# Designing a minibinder for a dinitrogenase iron-molybdenum cofactor biosynthesis domain-containing protein

The target is a dinitrogenase iron-molybdenum cofactor biosynthesis domain-containing protein.

Target sequence: MKIAIASDDGKNISQHFGRAPYYIVYTIDNDKVTAREVRDKVGHHTFLNEHGNEPHSCHGGHGADAASQNKHKSMLSAAGDCQVIVAGHMGGGAYRSMVDKDIEPVLTDIKDPDEVVKAMIEGRLENLMDRLH

Starting binder sequence: QNFFAQAAAMGRDFMLDMLLRQYRRLLRKAAEIGDEDPERRRRLERRARRYRRQIRRYLRRAQ

Computed backbone of the complex, before any changes:
Amino acid sequence: MKIAIASDDGKNISQHFGRAPYYIVYTIDNDKVTAREVRDKVGHHTFLNEHGNEPHSCHGGHGADAASQNKHKSMLSAAGDCQVIVAGHMGGGAYRSMVDKDIEPVLTDIKDPDEVVKAMIEGRLENLMDRLH
Amino acid sequence: QNFFAQAAAMGRDFMLDMLLRQYRRLLRKAAEIGDEDPERRRRLERRARRYRRQIRRYLRRAQ
Repeated sequence: MKIAIASDDGKNISQHFGRAPYYIVYTIDNDKVTAREVRDKVGHHTFLNEHGNEPHSCHGGHGADAASQNKHKSMLSAAGDCQVIVAGHMGGGAYRSMVDKDIEPVLTDIKDPDEVVKAMIEGRLENLMDRLH
Repeated sequence: QNFFAQAAAMGRDFMLDMLLRQYRRLLRKAAEIGDEDPERRRRLERRARRYRRQIRRYLRRAQ
């Protein structure tokens, strides 16, 4: 099982899933952490900077709704092998996109990724739905 | 009273829909494990019960 944690600094859980530039990814086998890595994550700021370097297919601006769906696909792509995504806060669109892809989104007030993973393994991690915006 | 029937009668609500999908997902995963790993099944069932409590709390507030 893999858990992706959105992070602004590669160390702590981000309060803004959409803007976070990293995932901290834990691999768990037999209820033990066997790997921990940091991955680059596509964030909202990345979409603002793509226009100058995008391939010619950027002309597909006809799909503004498709651009929103592609944004969520891009944000989730680096965690496509993960079963759980954790953040401090998250938008409803991102949350629904995760659930639609059979990924469990979890919203938490825990700051330490190691504690989140421990709570998940022990089956005591709360999903704080009031952090959905 | 059937828990799922009561939740469905509240109509389509984003928060309730998301909670129900997570609850059902965890129950399905626990059932797939069966007796092969009873401790993992119990941890999944514990997580599912947390979602069930949230759903019940949510339904009481919507009354």

Every structure and every change in binding described here is a computer prediction, not a measurement.

## Around the target's Tyr95, Val99 and Met129

Q: True or false: with Arg25 to Met, the binder is predicted to bind less well than the starting design.

A: False; predicted binding improves. In the binder's helix 2, Arg25 forms salt bridges with the target's Asp102 and Glu104 and a hydrogen bond to the Asp102 backbone. Met25 instead packs against those two residues, Val99 and Ile103, while binder Gln22 gains hydrogen bonds to target Tyr95 and Pro105. A flexible nonpolar chain apparently suits this spot despite the nearby acids. This design becomes the running best.

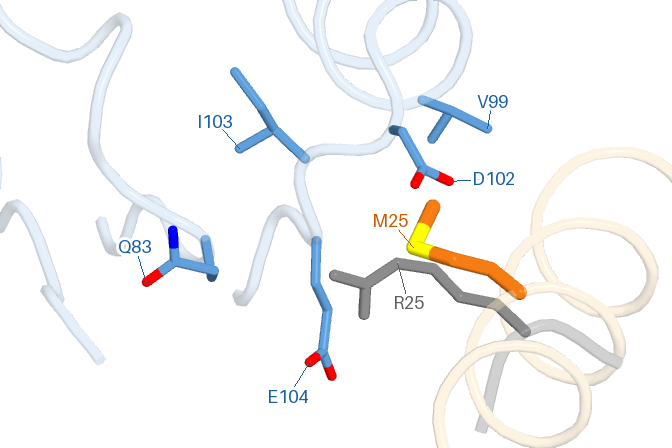
Arg25 to Met, with the old side chain gray, the new one orange, and target residues Gln83, Val99, Asp102, Ile103 and Glu104 blue. Dashes in these pictures mark polar contacts in a single prediction; only those that persist from model to model count as bonds in the text.

Q: Do Met15 to Ile and Arg50 to Gly together hurt binding?

A: No, they are predicted to help, and both are carried forward. Ile15 rests on the target's Met129, as Met15 does. In helix 3, Arg50 touches target Arg124 and hydrogen-bonds to the Gly123 backbone, whereas Gly50 has no lasting contact. Removing a positive charge near another may help, but neither mutation can be credited alone.

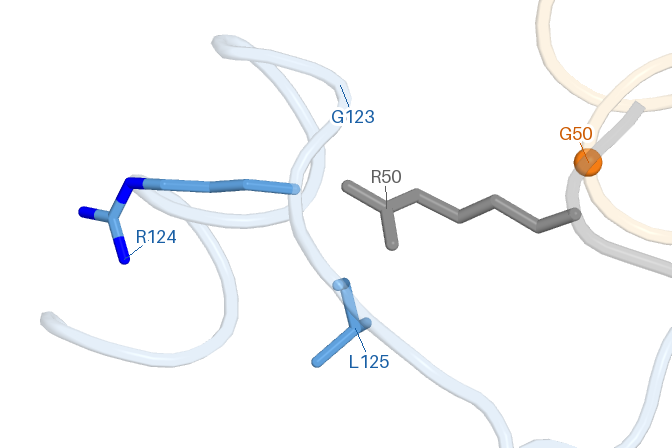
Arg50 to Gly, beside the target's Gly123, Arg124 and Leu125.

Q: Categorise Ile15 to Val with Met18 to Gln: affinity-enhancing, affinity-reducing or affinity-neutral.

A: Strongly affinity-reducing, by prediction. Val15 still reaches the target's Met129. Met18, also in helix 2, lies against target Tyr95, Arg96 and Val99, but Gln18 keeps only Tyr95, and binder Met25 loses Val99 too. A polar amide plausibly fits this nonpolar patch poorly, though the smaller Val15 may share the blame.

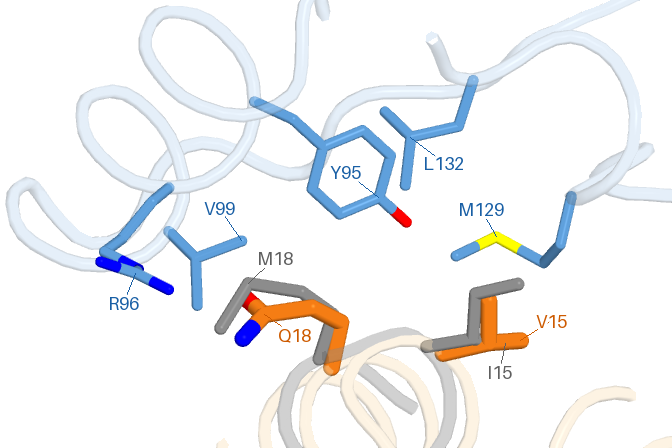
Met18 to Gln and Ile15 to Val, with the target's Tyr95, Arg96, Val99, Met129 and Leu132.

Q: True or false: with Gln22 to Leu and Arg52 to Ala, the binder no longer binds as well as the running best.

A: False; it is predicted to bind better. Gln22 packs among the target's Tyr95, Val99 and Pro105, hydrogen-bonding to Tyr95 and the Pro105 backbone. Leu22 gives up those bonds and lies against Tyr95, Val99 and Glu104. Position 52 makes no steady target contact either way, so a better nonpolar fit at 22 is the likelier, though unproven, explanation. Both mutations join the running best.

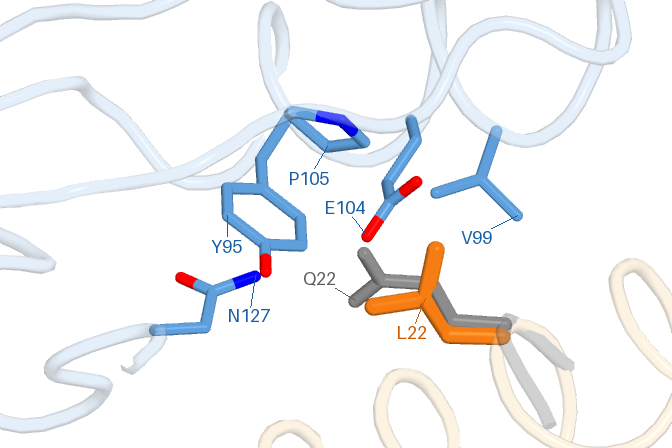
Gln22 to Leu, among the target's Tyr95, Val99, Glu104, Pro105 and Asn127.

## Helix 3 and the polar rim

Q: Do Asp17 to Glu and Lys29 to Arg hurt binding?

A: No, predicted binding is essentially unchanged. Both helix 2 swaps preserve charge. Glu17 keeps the salt bridge to the target's Arg96, and Arg29 keeps the hydrogen bond to the target's Asp102 backbone while also touching Gln83. The main interactions survive, and the running best stays as it is.

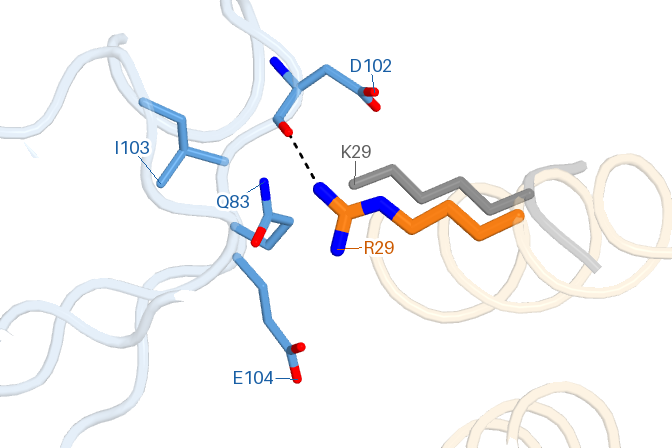
Lys29 to Arg, near the target's Gln83, Asp102, Ile103 and Glu104.

Q: Categorise Glu39 to Asn with Arg57 to Gln: does the pair enhance affinity, reduce it or leave it alone?

A: The prediction is affinity-neutral, and neither is kept. Binder position 39 has no stable hold on the target with either residue. Arg57 forms a salt bridge with target Glu126, which Gln57 loses. That bridge seems dispensable, perhaps because water competes well for charges at an interface's edge.

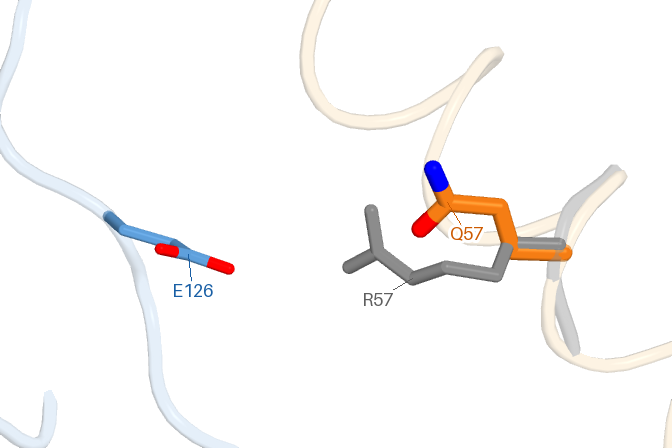
Arg57 to Gln, with the target's Glu126.

Q: True or false: with Tyr51 to Phe, the binder falls behind the running best.

A: True, it is predicted to bind less well. Tyr51, in helix 3, both packs against and hydrogen-bonds to the target's Glu104 and Asn127. Phe51 retains the packing but lacks the hydroxyl and loses both bonds. Binder Arg57's bridge to target Glu126 also goes. Since this design changes only the hydroxyl, that group appears to matter.

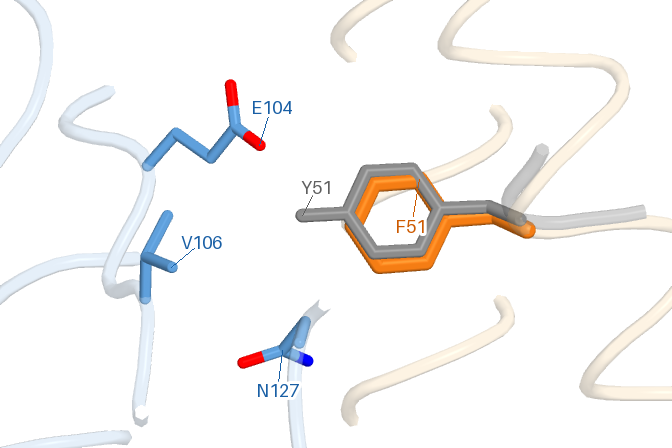
Tyr51 to Phe, beside the target's Glu104, Val106 and Asn127.

Q: Do Glu39 to Asn and Arg46 to Lys hurt binding?

A: No, computed binding stays about the same, so the pair is left out. Neither original residue holds the target steadily, and nor does Asn39. Lys46 gains a hydrogen bond to the backbone of target Glu122 and touches Gly123, yet these extra contacts bring no evident benefit.

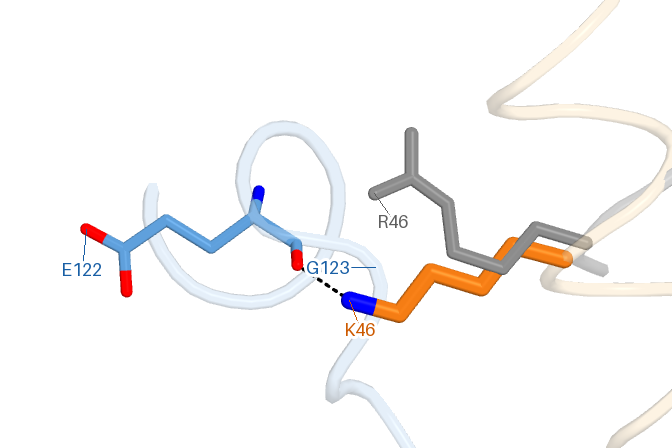
Arg46 to Lys, near the target's Glu122 and Gly123.

Q: Categorise the predicted effect on affinity of Lys29 to Arg with Glu39 to Asn.

A: Affinity-neutral in the model, leaving the running best in place. Like Lys29, Arg29 hydrogen-bonds to the target's Asp102 backbone, and it adds packing and a backbone hydrogen bond at target Gln83. Asn39 again stays out of contact. Position 29 appears to accept either positive side chain.

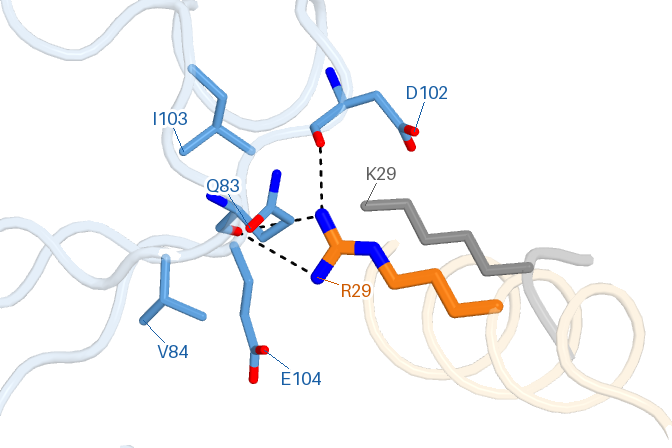
Lys29 to Arg, with the target's Gln83, Val84, Asp102, Ile103 and Glu104.

## Facing the target's Arg96 and Glu104

Q: True or false: with Met18 to Arg and Arg21 to Met, the binder no longer matches the running best.

A: True, predicted binding is weaker. Arg18 contacts the target's Tyr95 and Leu132, but loses Met18's packing on Arg96 and Val99 and puts a positive charge near Arg96. Met21 keeps target Val99 and ends Arg21's own like-charge approach to Arg96, but gives up the salt bridge to Asp100. Binder Phe14 also leaves target Gly92 and Arg96. Either mutation could be responsible.

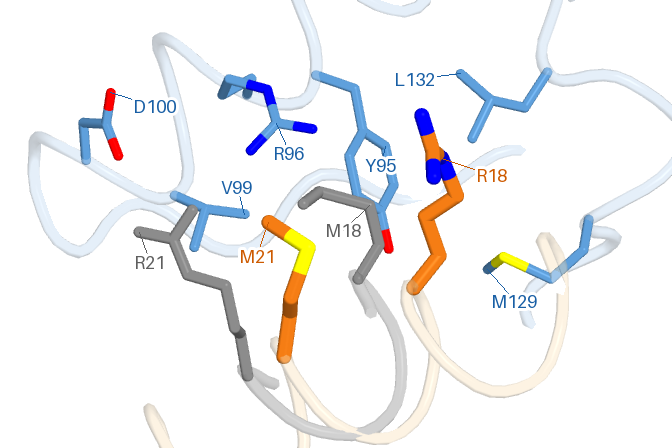
Met18 to Arg and Arg21 to Met, with the target's Tyr95, Arg96, Val99, Asp100, Met129 and Leu132.

Q: Do Asp17 to Gly and Tyr51 to Arg hurt binding?

A: Yes, the predicted loss is large. The model finds no reliable bound arrangement, so the new contacts are unknown. The mutations remove Asp17's acid, which pairs with target Arg96, and Tyr51's ring and hydroxyl, which engage target Glu104 and Asn127. Glycine may also loosen helix 2.

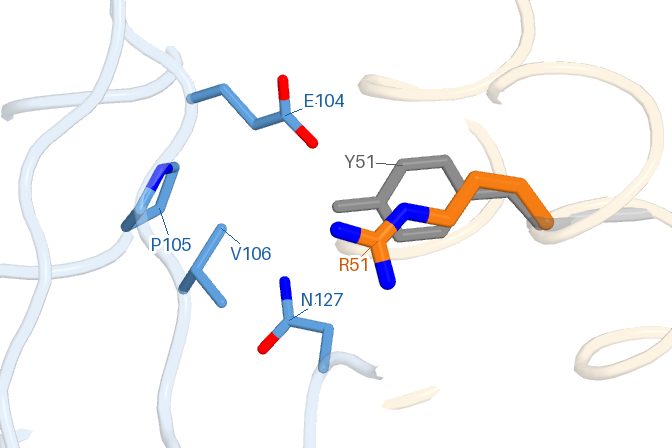
Tyr51 to Arg, with the variant overlaid on the earlier design's pose near the target's Glu104, Pro105, Val106 and Asn127.

Q: Categorise Phe14 to Leu with Met25 to Gln: affinity-enhancing, affinity-reducing or affinity-neutral.

A: Affinity-reducing, by a wide predicted margin. Phe14, in helix 2, spans the target's Gly92, Arg96 and Leu132, whereas Leu14 reaches only Leu132. Gln25 trades Met25's packing on target Val99, Asp102 and Ile103 for a hydrogen bond to the Val99 backbone. Lost packing probably explains the drop, though the two positions' shares cannot be separated.

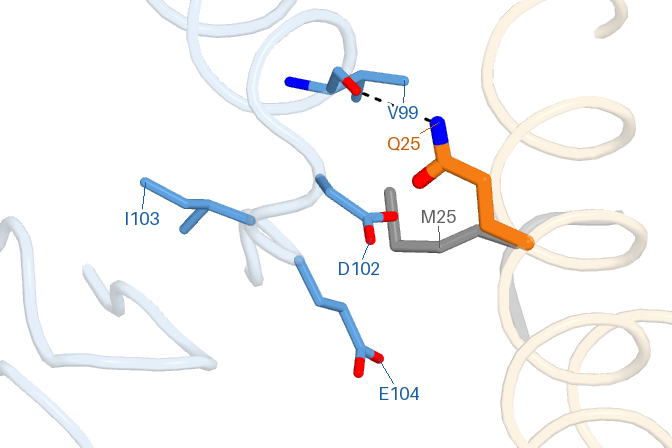
Met25 to Gln, beside the target's Val99, Asp102, Ile103 and Glu104.

Q: True or false: with Asp17 to Glu and Tyr51 to Arg, the binder trails the running best.

A: True, it is expected to bind less well. Glu17 preserves the bridge to target Arg96. Arg51 forms a salt bridge with target Glu104 and touches Asn127, but loses tyrosine's hydrogen bond to Asn127 and its packing on Glu104. Binder Arg57 lets go of target Glu126. Glu17 is tolerated in an earlier pairing, which suggests that a charge pair at 51 cannot replace the ring and hydroxyl.

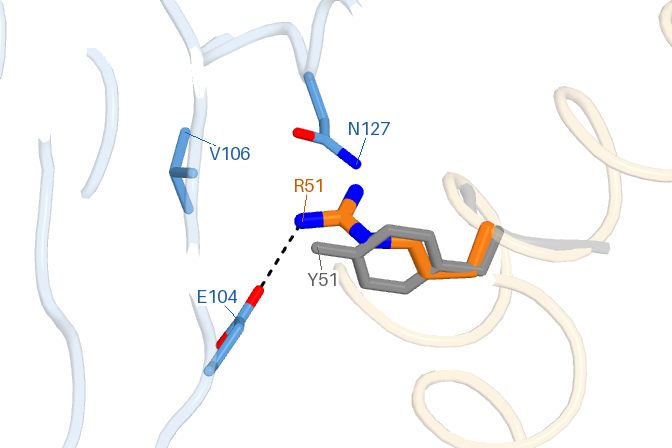
Tyr51 to Arg, with the target's Glu104, Val106 and Asn127.

Q: Do Arg21 to Gly and Lys29 to Gln hurt binding?

A: Yes, they weaken predicted binding. Gln29 keeps the hydrogen bond to the target's Asp102 backbone, but Gly21 loses Arg21's packing on target Val99 and its bridge to Asp100. The binder shifts, with its Phe14 leaving target Gly92 and Arg96. Arg21 may help hold helix 2 in position, although the charge lost at 29 could also count.

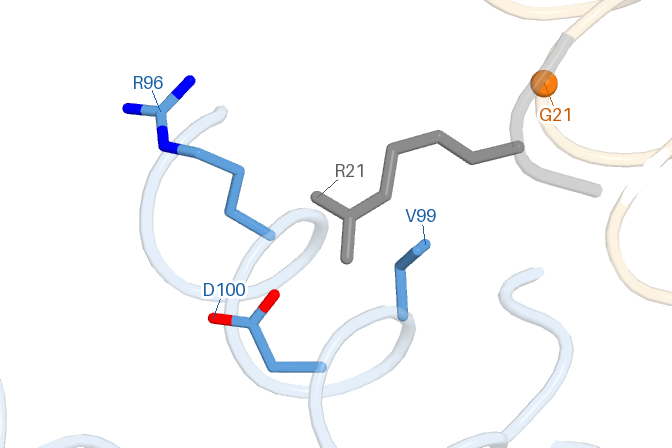
Arg21 to Gly, near the target's Arg96, Val99 and Asp100.

Q: Categorise the predicted effect on affinity of Met18 to Phe with Lys29 to Arg.

A: Sharply affinity-reducing in the model. Phe18 keeps the target's Tyr95 and Arg96 and adds Met129 and Leu132, but loses Val99. Arg29 hydrogen-bonds to the target's Gln83 and Asp102 backbones, as in an earlier neutral design, so suspicion falls on Phe18. The contacts alone do not explain so large a drop; a rigid ring may fit worse than flexible methionine.

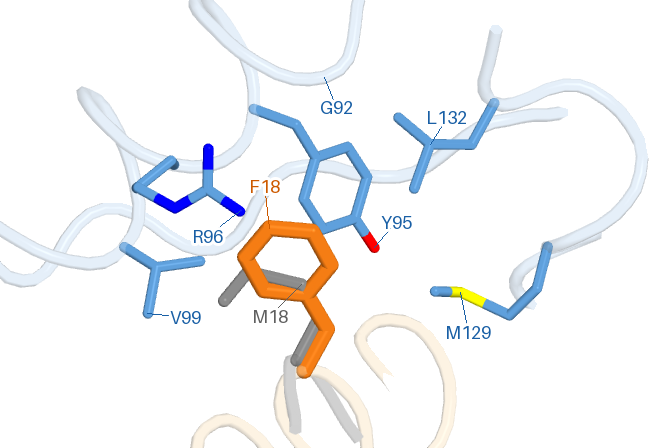
Met18 to Phe, among the target's Gly92, Tyr95, Arg96, Val99, Met129 and Leu132.

Q: True or false: with Phe14 to Asn and Arg28 to Lys, the binder no longer binds as well as the running best.

A: True, and predicted binding is far weaker. Asn14 hydrogen-bonds to the target's Arg96 but loses all of Phe14's packing on Gly92, Arg96 and Leu132. Further along helix 2, Lys28 fails to keep Arg28's salt bridge to target Asp102. Both may contribute, and a small amide seems a poor substitute for a broad ring.

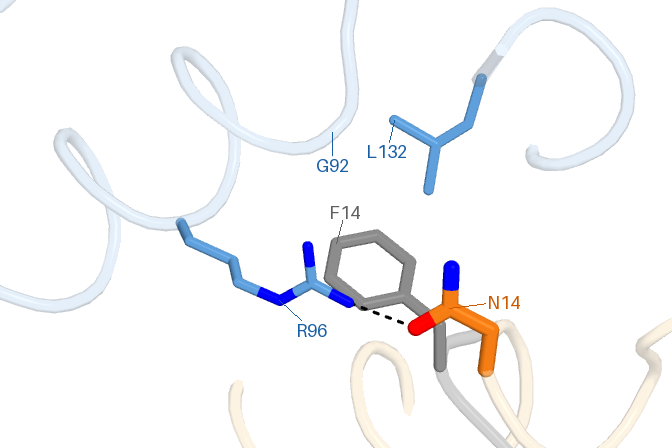
Phe14 to Asn, with the target's Gly92, Arg96 and Leu132.

Q: Do Met25 to Arg and Lys29 to Arg hurt binding?

A: Yes, according to the prediction. The restored Arg25 forms a salt bridge with target Asp102 and hydrogen-bonds to the Asp102 and Ile103 backbones, but lacks methionine's contact with Val99. Binder residues 28 and 29 both lose their hold on Asp102, perhaps because three arginines crowd it. The result agrees with the preference for Met25 in the first design.

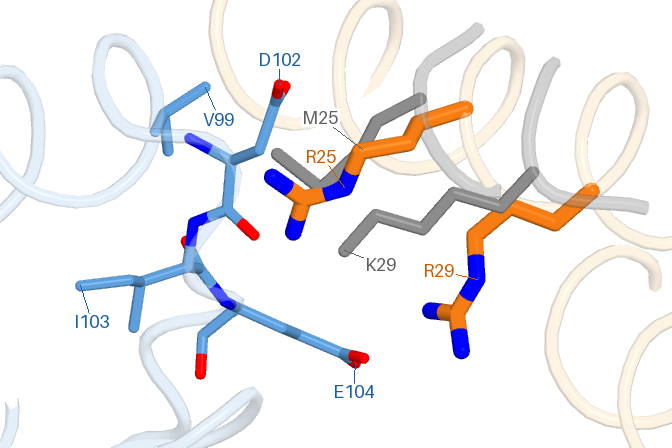
Met25 to Arg and Lys29 to Arg, near the target's Val99, Asp102, Ile103 and Glu104.

## Beside the target's Leu132

Q: Categorise Ile15 to Phe: affinity-enhancing, affinity-reducing or affinity-neutral.

A: It is predicted to be affinity-reducing. Phe15 keeps Ile15's contact with the target's Met129 and adds Leu132. Over in helix 3, however, binder Arg43 stops packing on target Asp31, and Arg57 loses target Glu126. The bulkier ring may unsettle the overall fit, though the contacts give no firm explanation.

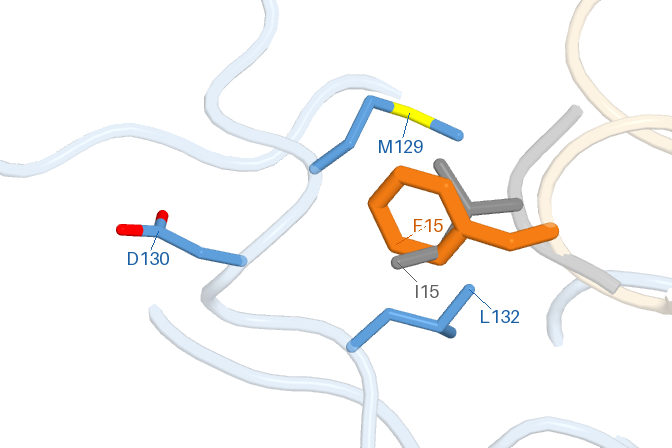
Ile15 to Phe, beside the target's Met129, Asp130 and Leu132.

Q: True or false: with Phe14 to Leu and Gln54 to Leu, the binder falls short of the running best.

A: True, it is predicted to bind much less well. Leu14 only grazes the target's Arg96, losing the ring's packing there and on Gly92 and Leu132. In helix 3, Leu54 merely brushes target Asn127 and cannot make Gln54's side-chain hydrogen bond to its backbone. Every design lacking Phe14 fares far worse, which points to that ring, although each also carries a second mutation.

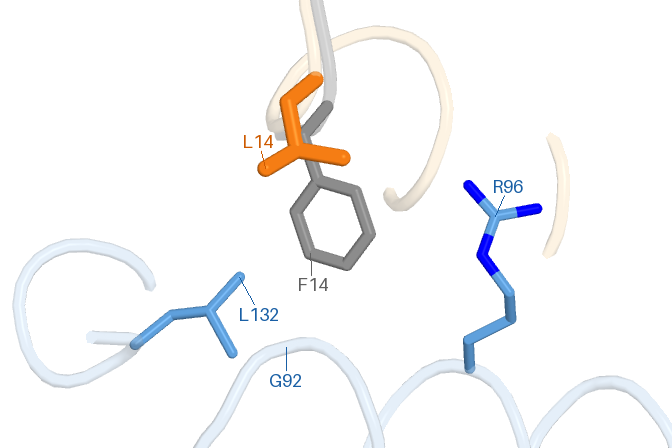
Phe14 to Leu, with the target's Gly92, Arg96 and Leu132.

## What this target wants from a binder

The best design overall carries Met15 to Ile, Gln22 to Leu, Arg25 to Met, Arg50 to Gly and Arg52 to Ala. It is predicted to bind far better than the start, with a confidently modelled interface.

Final binder sequence: QNFFAQAAAMGRDFILDMLLRLYRMLLRKAAEIGDEDPERRRRLERRARGYARQIRRYLRRAQ

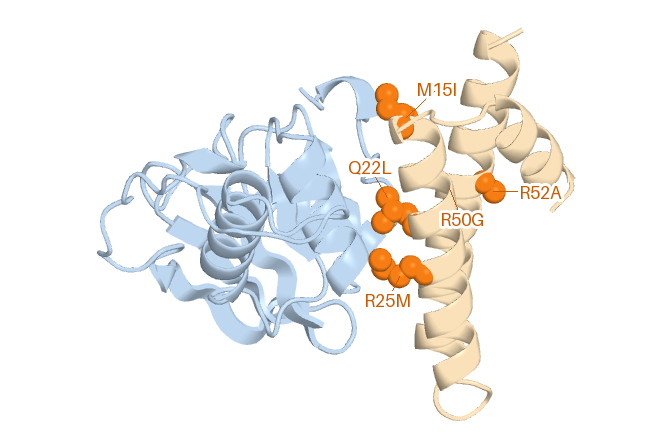
The final complex, with the target pale blue, the binder pale orange and the side chains that differ from the start as orange spheres.

The predictions favor a nonpolar stripe along binder helix 2. It has aromatic Phe14 over the target's Gly92, Arg96 and Leu132, medium-sized Ile15 and Leu19 on target Met129, and flexible or aliphatic Met18, Leu22 and Met25 around target Val99.

Beside that stripe, they favor a few polar partners. The clearest is binder Tyr51, whose hydroxyl bonds to target Glu104 and Asn127. With less direct evidence, they support an acid at 17 for target Arg96, Arg21 for target Asp100, Arg28 for target Asp102 and Gln54 for the target's Asn127 backbone. The swaps tried at binder positions 39, 46 and 57, and arginine at 29, appear to matter little.

The predictions argue against arginine at binder position 25, phenylalanine at 15 and replacing Tyr51. From paired mutations, they also caution against shrinking Phe14, putting polar, charged or aromatic residues at 18, and using glycine at 17 or 21. On this target, they favor well-fitted packing over extra contacts at the rim.